Nanobody substitutions against a DUF4296 domain-containing protein

The target, a DUF4296 domain-containing protein from a Flavobacteriaceae bacterium: MRHFFVLSALLMLAACSQDRIAKPEPLMSEEQLINFHVDLAIINAAKTYAEVYYISLDSLYAFHGIDSLTFVKNNTYYASKSKQYTRIFEAVKSQLKAMEELDTLGLPQRLIDNKL

The starting nanobody, numbered sequentially along its chain: QVQLVESGGGLVQAGGSLRLSCAVSGRTVSRLTFGWFRQAPGKEREFVAGIIWSLDFVYVADSAKGRFTISRDNAKNSVYLQMDSLKPEDTALYYCAAQHRTRLSAFLAFFEDAYWGQGTQVTVSS

Co-folded model of the target and the binder:
């Protein structure tokens, strides 16, 4: 009886230590994911608020050397890790605040102030 | 210092073609993003096409997609705009611009610190 409960507790601890979402192949680095999110935020804001749309989503994927499936799998994987994803998102916000392009385009300040 | 000199403008009939050239002098081009812009009388300057030199990565505005092609020539330190199937609404003063930004968003805006050419006139008659 006691050995059964100890074994069950060990199995539950092992299950809790496993990634709930498998690592994607290829695995994007945090830097790659951050850079993609920065560019995506700018392109979406230009389309939505400035009504300027020079850059297609296909061009965005081509520029970063990935496809939509790779991005979705990687974003889902990192999002399952709340501390890591918070760090990624804060880095995205920090880069958007530093960019002069947003001011010249007249994009709303809310992108700079974390209204993504 | 970067200097840009446009050439290849002129008068052409609708459906015709022109090739604009942007000769680049001064610093190494490998760190530059180039753009072609145009401005018709009474209108704001608009982006036409751009290239990130080091990546050979191009982007063409929707109004020009399928008709205009941008390219570069390492040997001549030049950027080209091949304009085909020209329309009267393509009539404008065409500018070459360059800047030291190589992110994808560089195509959305060329800032006050960008280098600008003097422009070359393109006139498309009906």
């Amino acid at each position: 009886m006691r050995h059964f409960f100890v074994l069950s507790a060990l199995l539950m601890l092992a299950a809790c230590s496993q990634d709930r979402i498998a690592k994607p192949e290829p695995l994007m680095s945090e830097e790659q994911l951050i850079n993609f999110h920065v560019d995506l935020a700018i392109i979406n804001a230009a389309k939505t608020y400035a009504e300027v749309y020079y850059i297609s989503l296909d061009s965005l994927y081509a520029f970063h050397g990935i496809d939509s499936l790779t991005f979705v799998k990687n974003n889902t994987y990192y999002a399952s890790k709340s501390k890591q994803y918070t760090r990624i998102f804060e880095a995205v916000k920090s880069q958007l605040k530093a960019m002069e392009e947003l001011d010249t385009l007249g994009l709303p300040q809310r992108l700079i102030d974390n209204k993504l | 210092q970067v200097q840009l000199v446009e050439s290849g403008g002129g008068l052409v009939q609708a459906g015709g073609s022109l090739r604009l050239s942007c000769a680049v002098s001064g610093r190494t081009v490998s760190r530059l993003t180039f753009g072609w812009f145009r401005q018709a009388p009474g209108k704001e300057r608009e982006f036409v096409a751009g290239i990130i030199w080091s990546l050979d990565f191009v982007y063409v505005a929707d109004s020009a997609k399928g008709r205009f092609t941008i390219s570069r020539d390492n040997a001549k330190n030049s950027v080209y705009l091949q304009m085909d199937s020209l329309k009267p609404e393509d009539t404008a003063l065409y500018y070459c611009a360059a800047q030291h930004r190589t992110r994808l968003s560089a195509f959305l805006a060329f800032f006050e610190d960008a280098y600008w050419g003097q422009g070359t006139q393109v006139t498309v008659s009906s």

All structures here are predicted, and every statement about binding rests on scoring those models rather than on measurement.

1. What does Val29Ile + Arg103Leu do to the starting nanobody? It is predicted to boost binding, and this variant becomes the baseline. Position 29, in CDR1, makes no steady contact with either side chain. In CDR3, Arg103 gives up a salt bridge to target Asp39 and contact with Met99, while leucine lies against the target helix at Asn35, Val38 and Asp39. The pose shifts: binder Leu104 gains a backbone hydrogen bond to target Asp39 and contact with Ser59, binder Arg101 reaches target Met99, and binder Phe57 leaves target Ala62. A closer fit plausibly outweighs the lost charge pair, though neither substitution is tested alone.

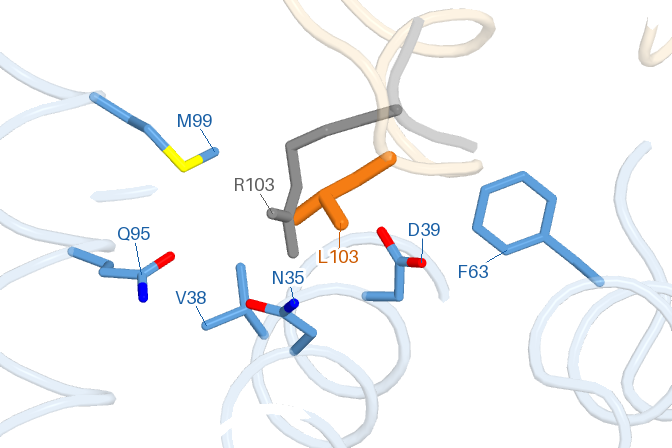
Arg103Leu near target Asn35, Val38, Asp39 and Met99, with the old side chain gray, the new one orange and target residues blue. Throughout, dashed lines are the polar contacts of just the one model drawn; the description keeps to bonds found in a majority of the models.

2. How does Tyr59Met + Ser105Gly + Leu108Tyr compare with the baseline? Computed binding goes down sharply. In CDR2, Tyr59 lies against target Tyr54, Ile55 and Ser59, with hydrogen bonds to Ser59 and the Tyr54 backbone. In CDR3, Ser105 hydrogen-bonds to target Asp39, and Leu108 fits among target Ile42, Ile43, Ala46, Tyr54 and Ile55. The variant adopts another pose, where Met59 meets target Arg110, Gly105 has no steady partner and Tyr108 rests on target Met99 and Leu107. Losing two hydroxyls while enlarging a well-enclosed side chain probably undoes the original fit.

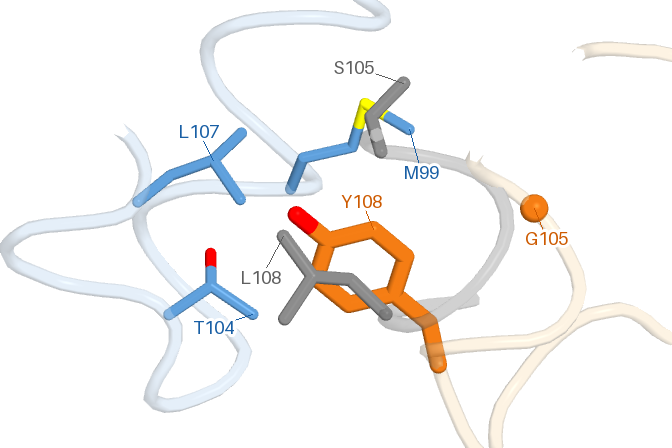
Leu108Tyr and Ser105Gly near target Met99, Thr104 and Leu107, with the old binder laid onto the new pose.

3. What follows from Ser105Leu + Phe107Leu + Ala109Leu, all in CDR3? The variant is expected to be a much weaker binder, and no reliable pose emerges. In the baseline, Phe107 makes a backbone hydrogen bond to target Tyr54, and Ala109 has no steady contact. Leucine at 105 is bulkier than serine and cannot hydrogen-bond to target Asp39 through its side chain, which makes it a plausible but unproven cause.

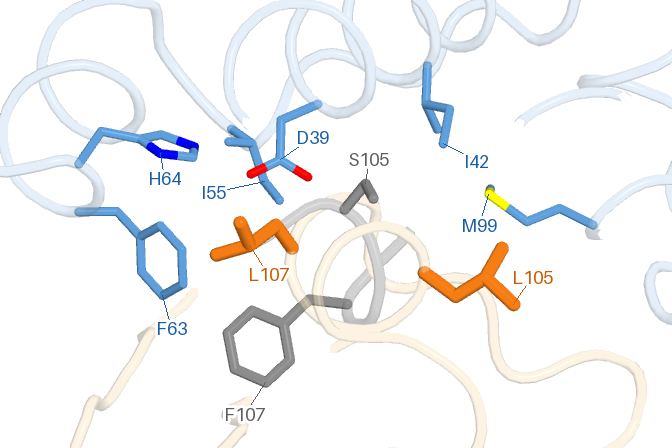
Ser105Leu and Phe107Leu laid onto the baseline pose, with target Asp39, Ile42 and Ile55.

4. Where does Leu55Ile + Leu104Met rank? It is far inferior by the score, with no dependable placement on the target. Binder Leu55, in CDR2, touches target Phe63, while binder Leu104 sits among target Ile55, Ser59, Leu60 and Phe63. Both replacements remain hydrophobic, so shape may matter: methionine is longer and more flexible, and isoleucine branches closer to the backbone. This pair alone cannot separate their effects.

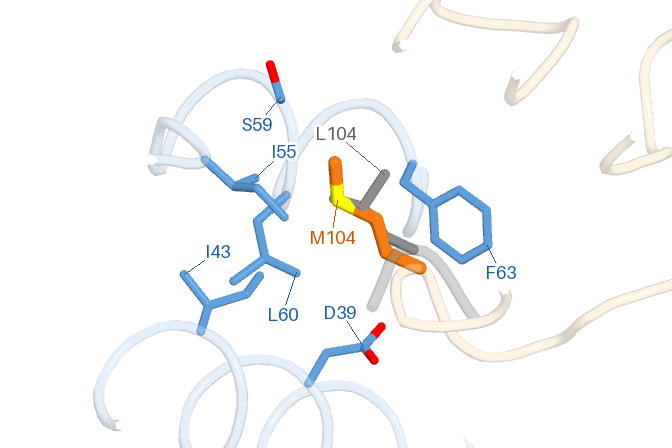
Leu104Met among target Ile55, Ser59, Leu60 and Phe63.

5. What is the effect of Thr102Gly + Leu104Ile + Ser105Thr? These CDR3 substitutions are predicted to diminish binding greatly, leaving the pose uncertain. Thr102 only grazes target Phe63, but Leu104 and Ser105 both hydrogen-bond to target Asp39. Glycine may loosen the loop, or two adjacent side chains branched near the backbone may disturb that grip.

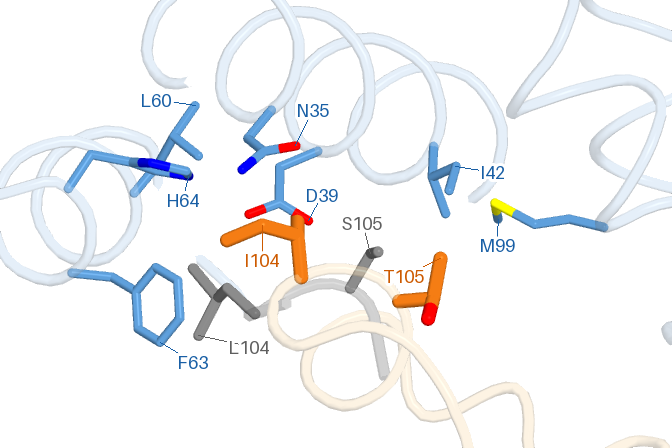
Leu104Ile and Ser105Thr laid onto the baseline pose, with target Asp39, Ile42, Leu60 and Phe63.

6. What happens with Thr102Gln alone? Computed binding goes up, and the substitution is carried forward. Glutamine, like threonine, merely brushes target Phe63, so the contacts do not explain the gain. An effect on the shape of CDR3 is possible.

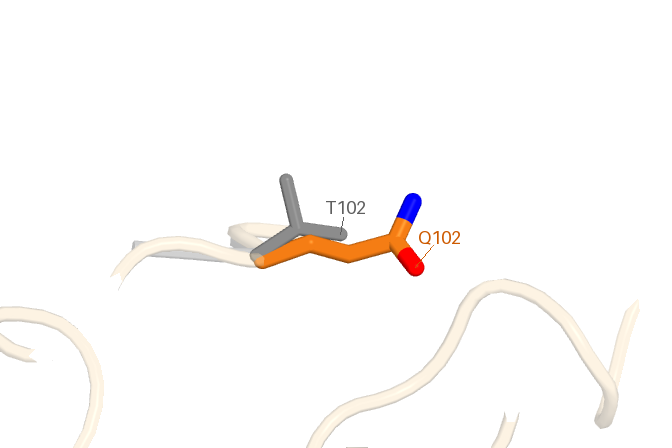
Thr102Gln, with no target residue close enough to be drawn.

7. How does Gln102Ser + Leu103Arg + Phe110Leu fare? By the score it is greatly inferior, and the model finds no convincing pose. Leu103 is the only one of these CDR3 residues with substantial baseline contacts, on target Asn35, Val38 and Asp39. Yet the starting design binds in the model with arginine there, so its return need not explain the whole loss. Gln102 and Phe110 could matter indirectly.

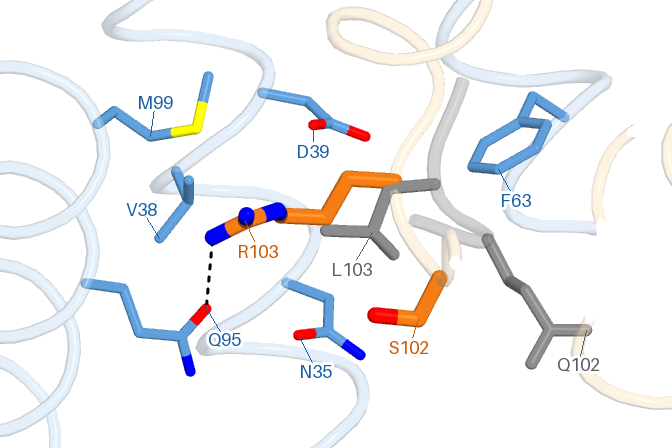
Leu103Arg and Gln102Ser near target Asn35, Val38, Asp39 and Met99.

8. What comes of Leu55Phe + Phe107Trp + Leu108Phe? A far weaker binder is expected, without a trustworthy pose. In the baseline, binder Leu55 meets target Phe63, binder Phe107 contacts target Tyr54 and Ile55, and binder Leu108 fills the patch around target Ile43 and Ala46. Each replacement is larger and aromatic, so crowding is a reasonable inference, although its location is unresolved.

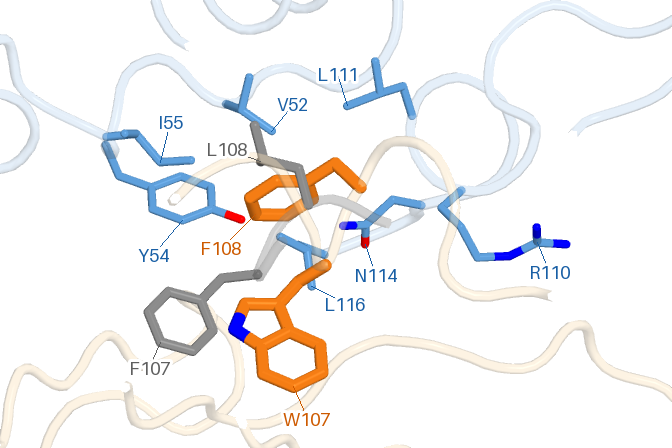
Leu108Phe and Phe107Trp near target Val52, Tyr54 and Ile55.

9. What does Gln102Ser do by itself? It is predicted to diminish binding severely, and the pose becomes unreliable. Losing a faint touch on target Phe63 hardly accounts for this. The substitution could suffice to explain variant 7, and the stronger predictions with threonine and glutamine suggest that serine supports the loop less well.

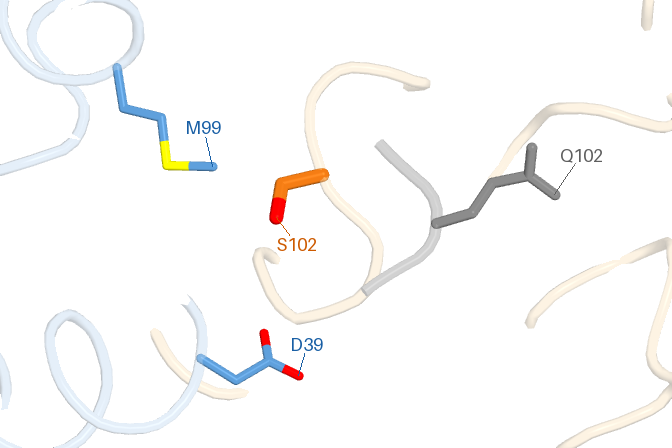
Gln102Ser laid onto the baseline pose, with target Asp39 and Met99.

10. How does Tyr59Leu + Phe111Met affect the interface? Computed binding goes down steeply, and no pose is well supported. Binder Phe111, in CDR3, has no steady contact in this baseline. Binder Tyr59, however, covers target Tyr54, Ile55 and Ser59 and hydrogen-bonds to the Tyr54 backbone. Leucine lacks both ring and hydroxyl, as methionine does in variant 2, making position 59 the likelier cause.

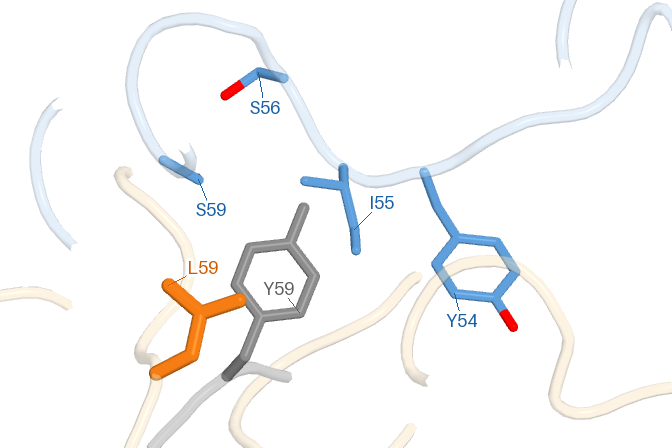
Tyr59Leu beside target Tyr54, Ile55, Ser56 and Ser59.

11. What results from Gln102Leu + Leu104Tyr + Phe111His? The variant is expected to be a substantially weaker binder. It takes a different pose in which none of the three new residues keeps a steady contact. The clearest loss is at 104, where tyrosine may be too large and polar for the space leucine occupies between target Ile55, Leu60 and Phe63.

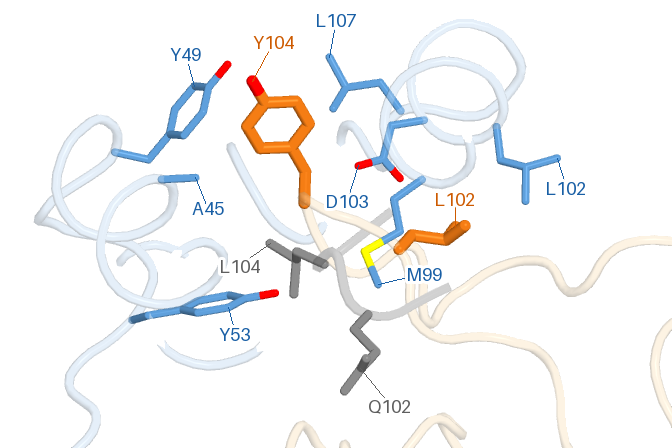
Leu104Tyr and Gln102Leu near target Tyr49, Tyr53 and Met99, with the old binder laid onto the new pose.

12. Where does Leu55Ile + Leu104Ile + Ala109Leu stand? It is superior by the score and becomes the baseline. Binder Ile55 still meets target Phe63. Ile104 loses the backbone hydrogen bond to target Asp39 but touches that residue and keeps all of leucine's other partners. Where Ala109 only skims target Thr104, Leu109 reaches target Ile42 and Leu102. Binder Leu103 also gains target Phe63, while binder Glu112 loses target Leu102. Added hydrophobic burial may explain the gain, though no substitution is isolated. All three appear earlier in losing variants, which suggests that their companions in variants 3, 4 and 5 cause those losses, or that context matters.

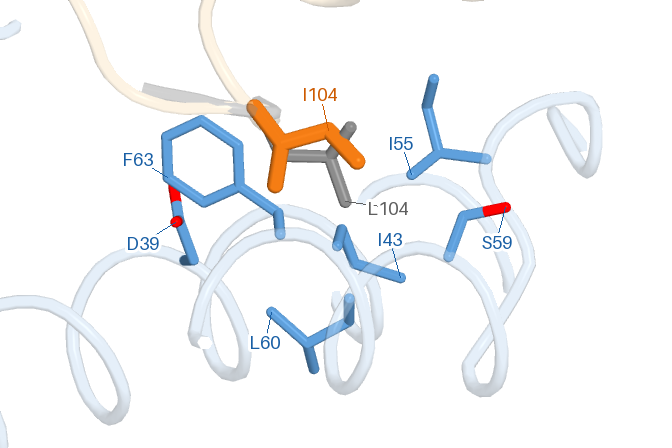
Leu104Ile among target Asp39, Ile43, Ile55, Ser59, Leu60 and Phe63.

13. What is the outcome of Leu108Thr? Computed binding goes down drastically, and the nanobody has no credible pose. Leucine here bridges target Ile42, Ile43 and Ala46 on a helix and Tyr54 and Ile55 on a loop. Shorter, polar threonine presumably leaves this hydrophobic patch underfilled. As a single substitution, it gives direct evidence that position 108 matters in the model.

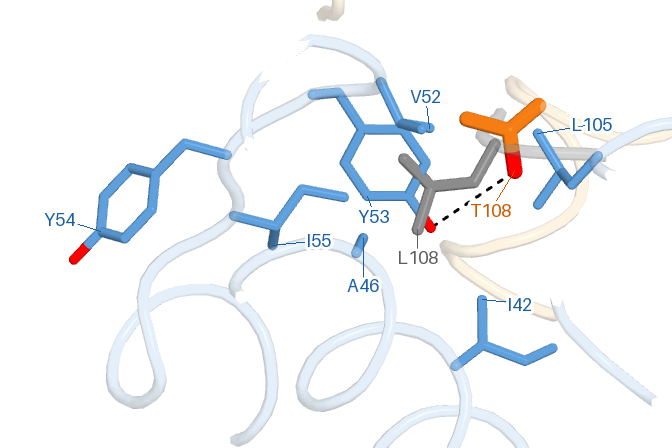
Leu108Thr near target Ile42, Ala46, Tyr54 and Ile55.

14. How does Leu103Met + Leu108Lys perform? The pair is predicted to diminish binding heavily, and the pose changes. Met103 keeps target Asn35 and Asp39, trading Phe63 for Val38 and Met99. Lys108 leaves the hydrophobic patch and forms a salt bridge with target Asp103. Burying a charge in leucine's place would be costly, and the new ion pair apparently does not make up for the lost packing.

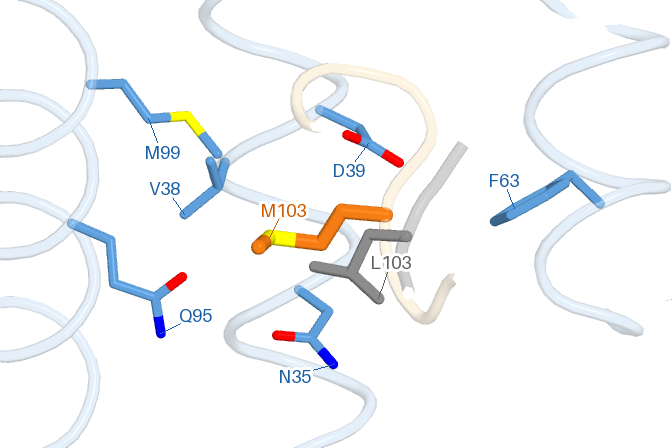
Leu103Met near target Asn35, Val38, Asp39 and Met99.

15. What does Phe57Tyr + Ile104Val + Phe111Asn produce? It is markedly inferior by the score, with no settled pose. In the baseline, Phe57 of CDR2 rests on target Phe63, Ile104 lies beside target Leu60, and Phe111 now contacts target Met99, Glu101 and Leu102. Tyrosine adds a hydroxyl, valine shortens the reach, and asparagine replaces a ring with a small amide. Any of these could weaken the hydrophobic packing.

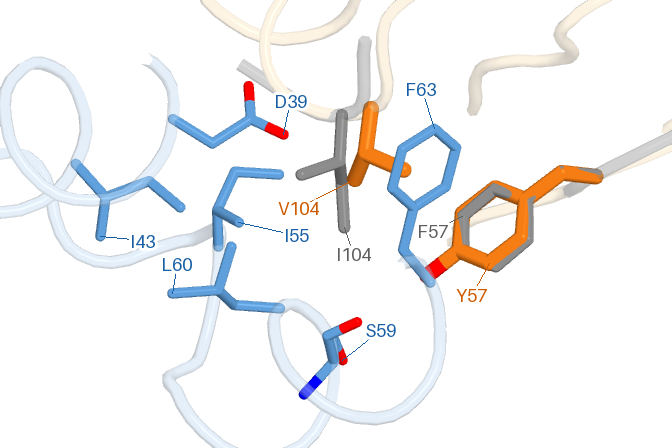
Ile104Val and Phe57Tyr laid onto the baseline pose, with target Ile55, Ser59, Leu60 and Phe63.

The best design overall is variant 12, which carries Val29Ile + Leu55Ile + Thr102Gln + Arg103Leu + Leu104Ile + Ala109Leu. It is expected to be a much stronger binder than the start, although its modelled interface is only moderately confident.

Its sequence: QVQLVESGGGLVQAGGSLRLSCAVSGRTISRLTFGWFRQAPGKEREFVAGIIWSIDFVYVADSAKGRFTISRDNAKNSVYLQMDSLKPEDTALYYCAAQHRQLISAFLLFFEDAYWGQGTQVTVSS

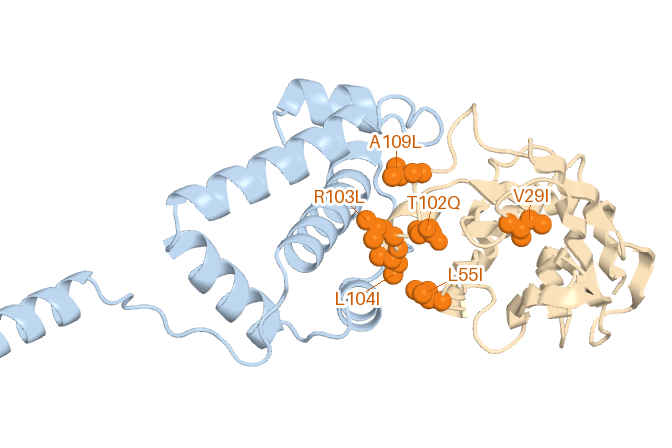
The final complex, with the target pale blue, the binder pale orange and side chains that differ from the start as orange spheres.

Against this target, the predictions favor a closely fitted hydrophobic surface with a few hydrogen bonds. In CDR3, they favor leucine at 108 over target Ile42, Ile43 and Ala46, and leucine or isoleucine at 104 between target Ile55, Leu60 and Phe63. Binder Leu103, Leu109 and Phe111 extend that surface. The polar anchors are binder Ser105 on target Asp39, and binder Tyr59 and the Phe107 backbone on target Tyr54. Binder Ile52, Ile55 and Phe57 gather around target Phe63, and glutamine is preferred at binder position 102 despite making almost no contact.

The clearest things to avoid are threonine at 108 and serine at 102, each predicted to be very damaging alone. On the weaker evidence of combined substitutions, the predictions also disfavor aromatic or charged residues at 108, methionine, tyrosine or valine at 104, and replacing Tyr59 or Ser105.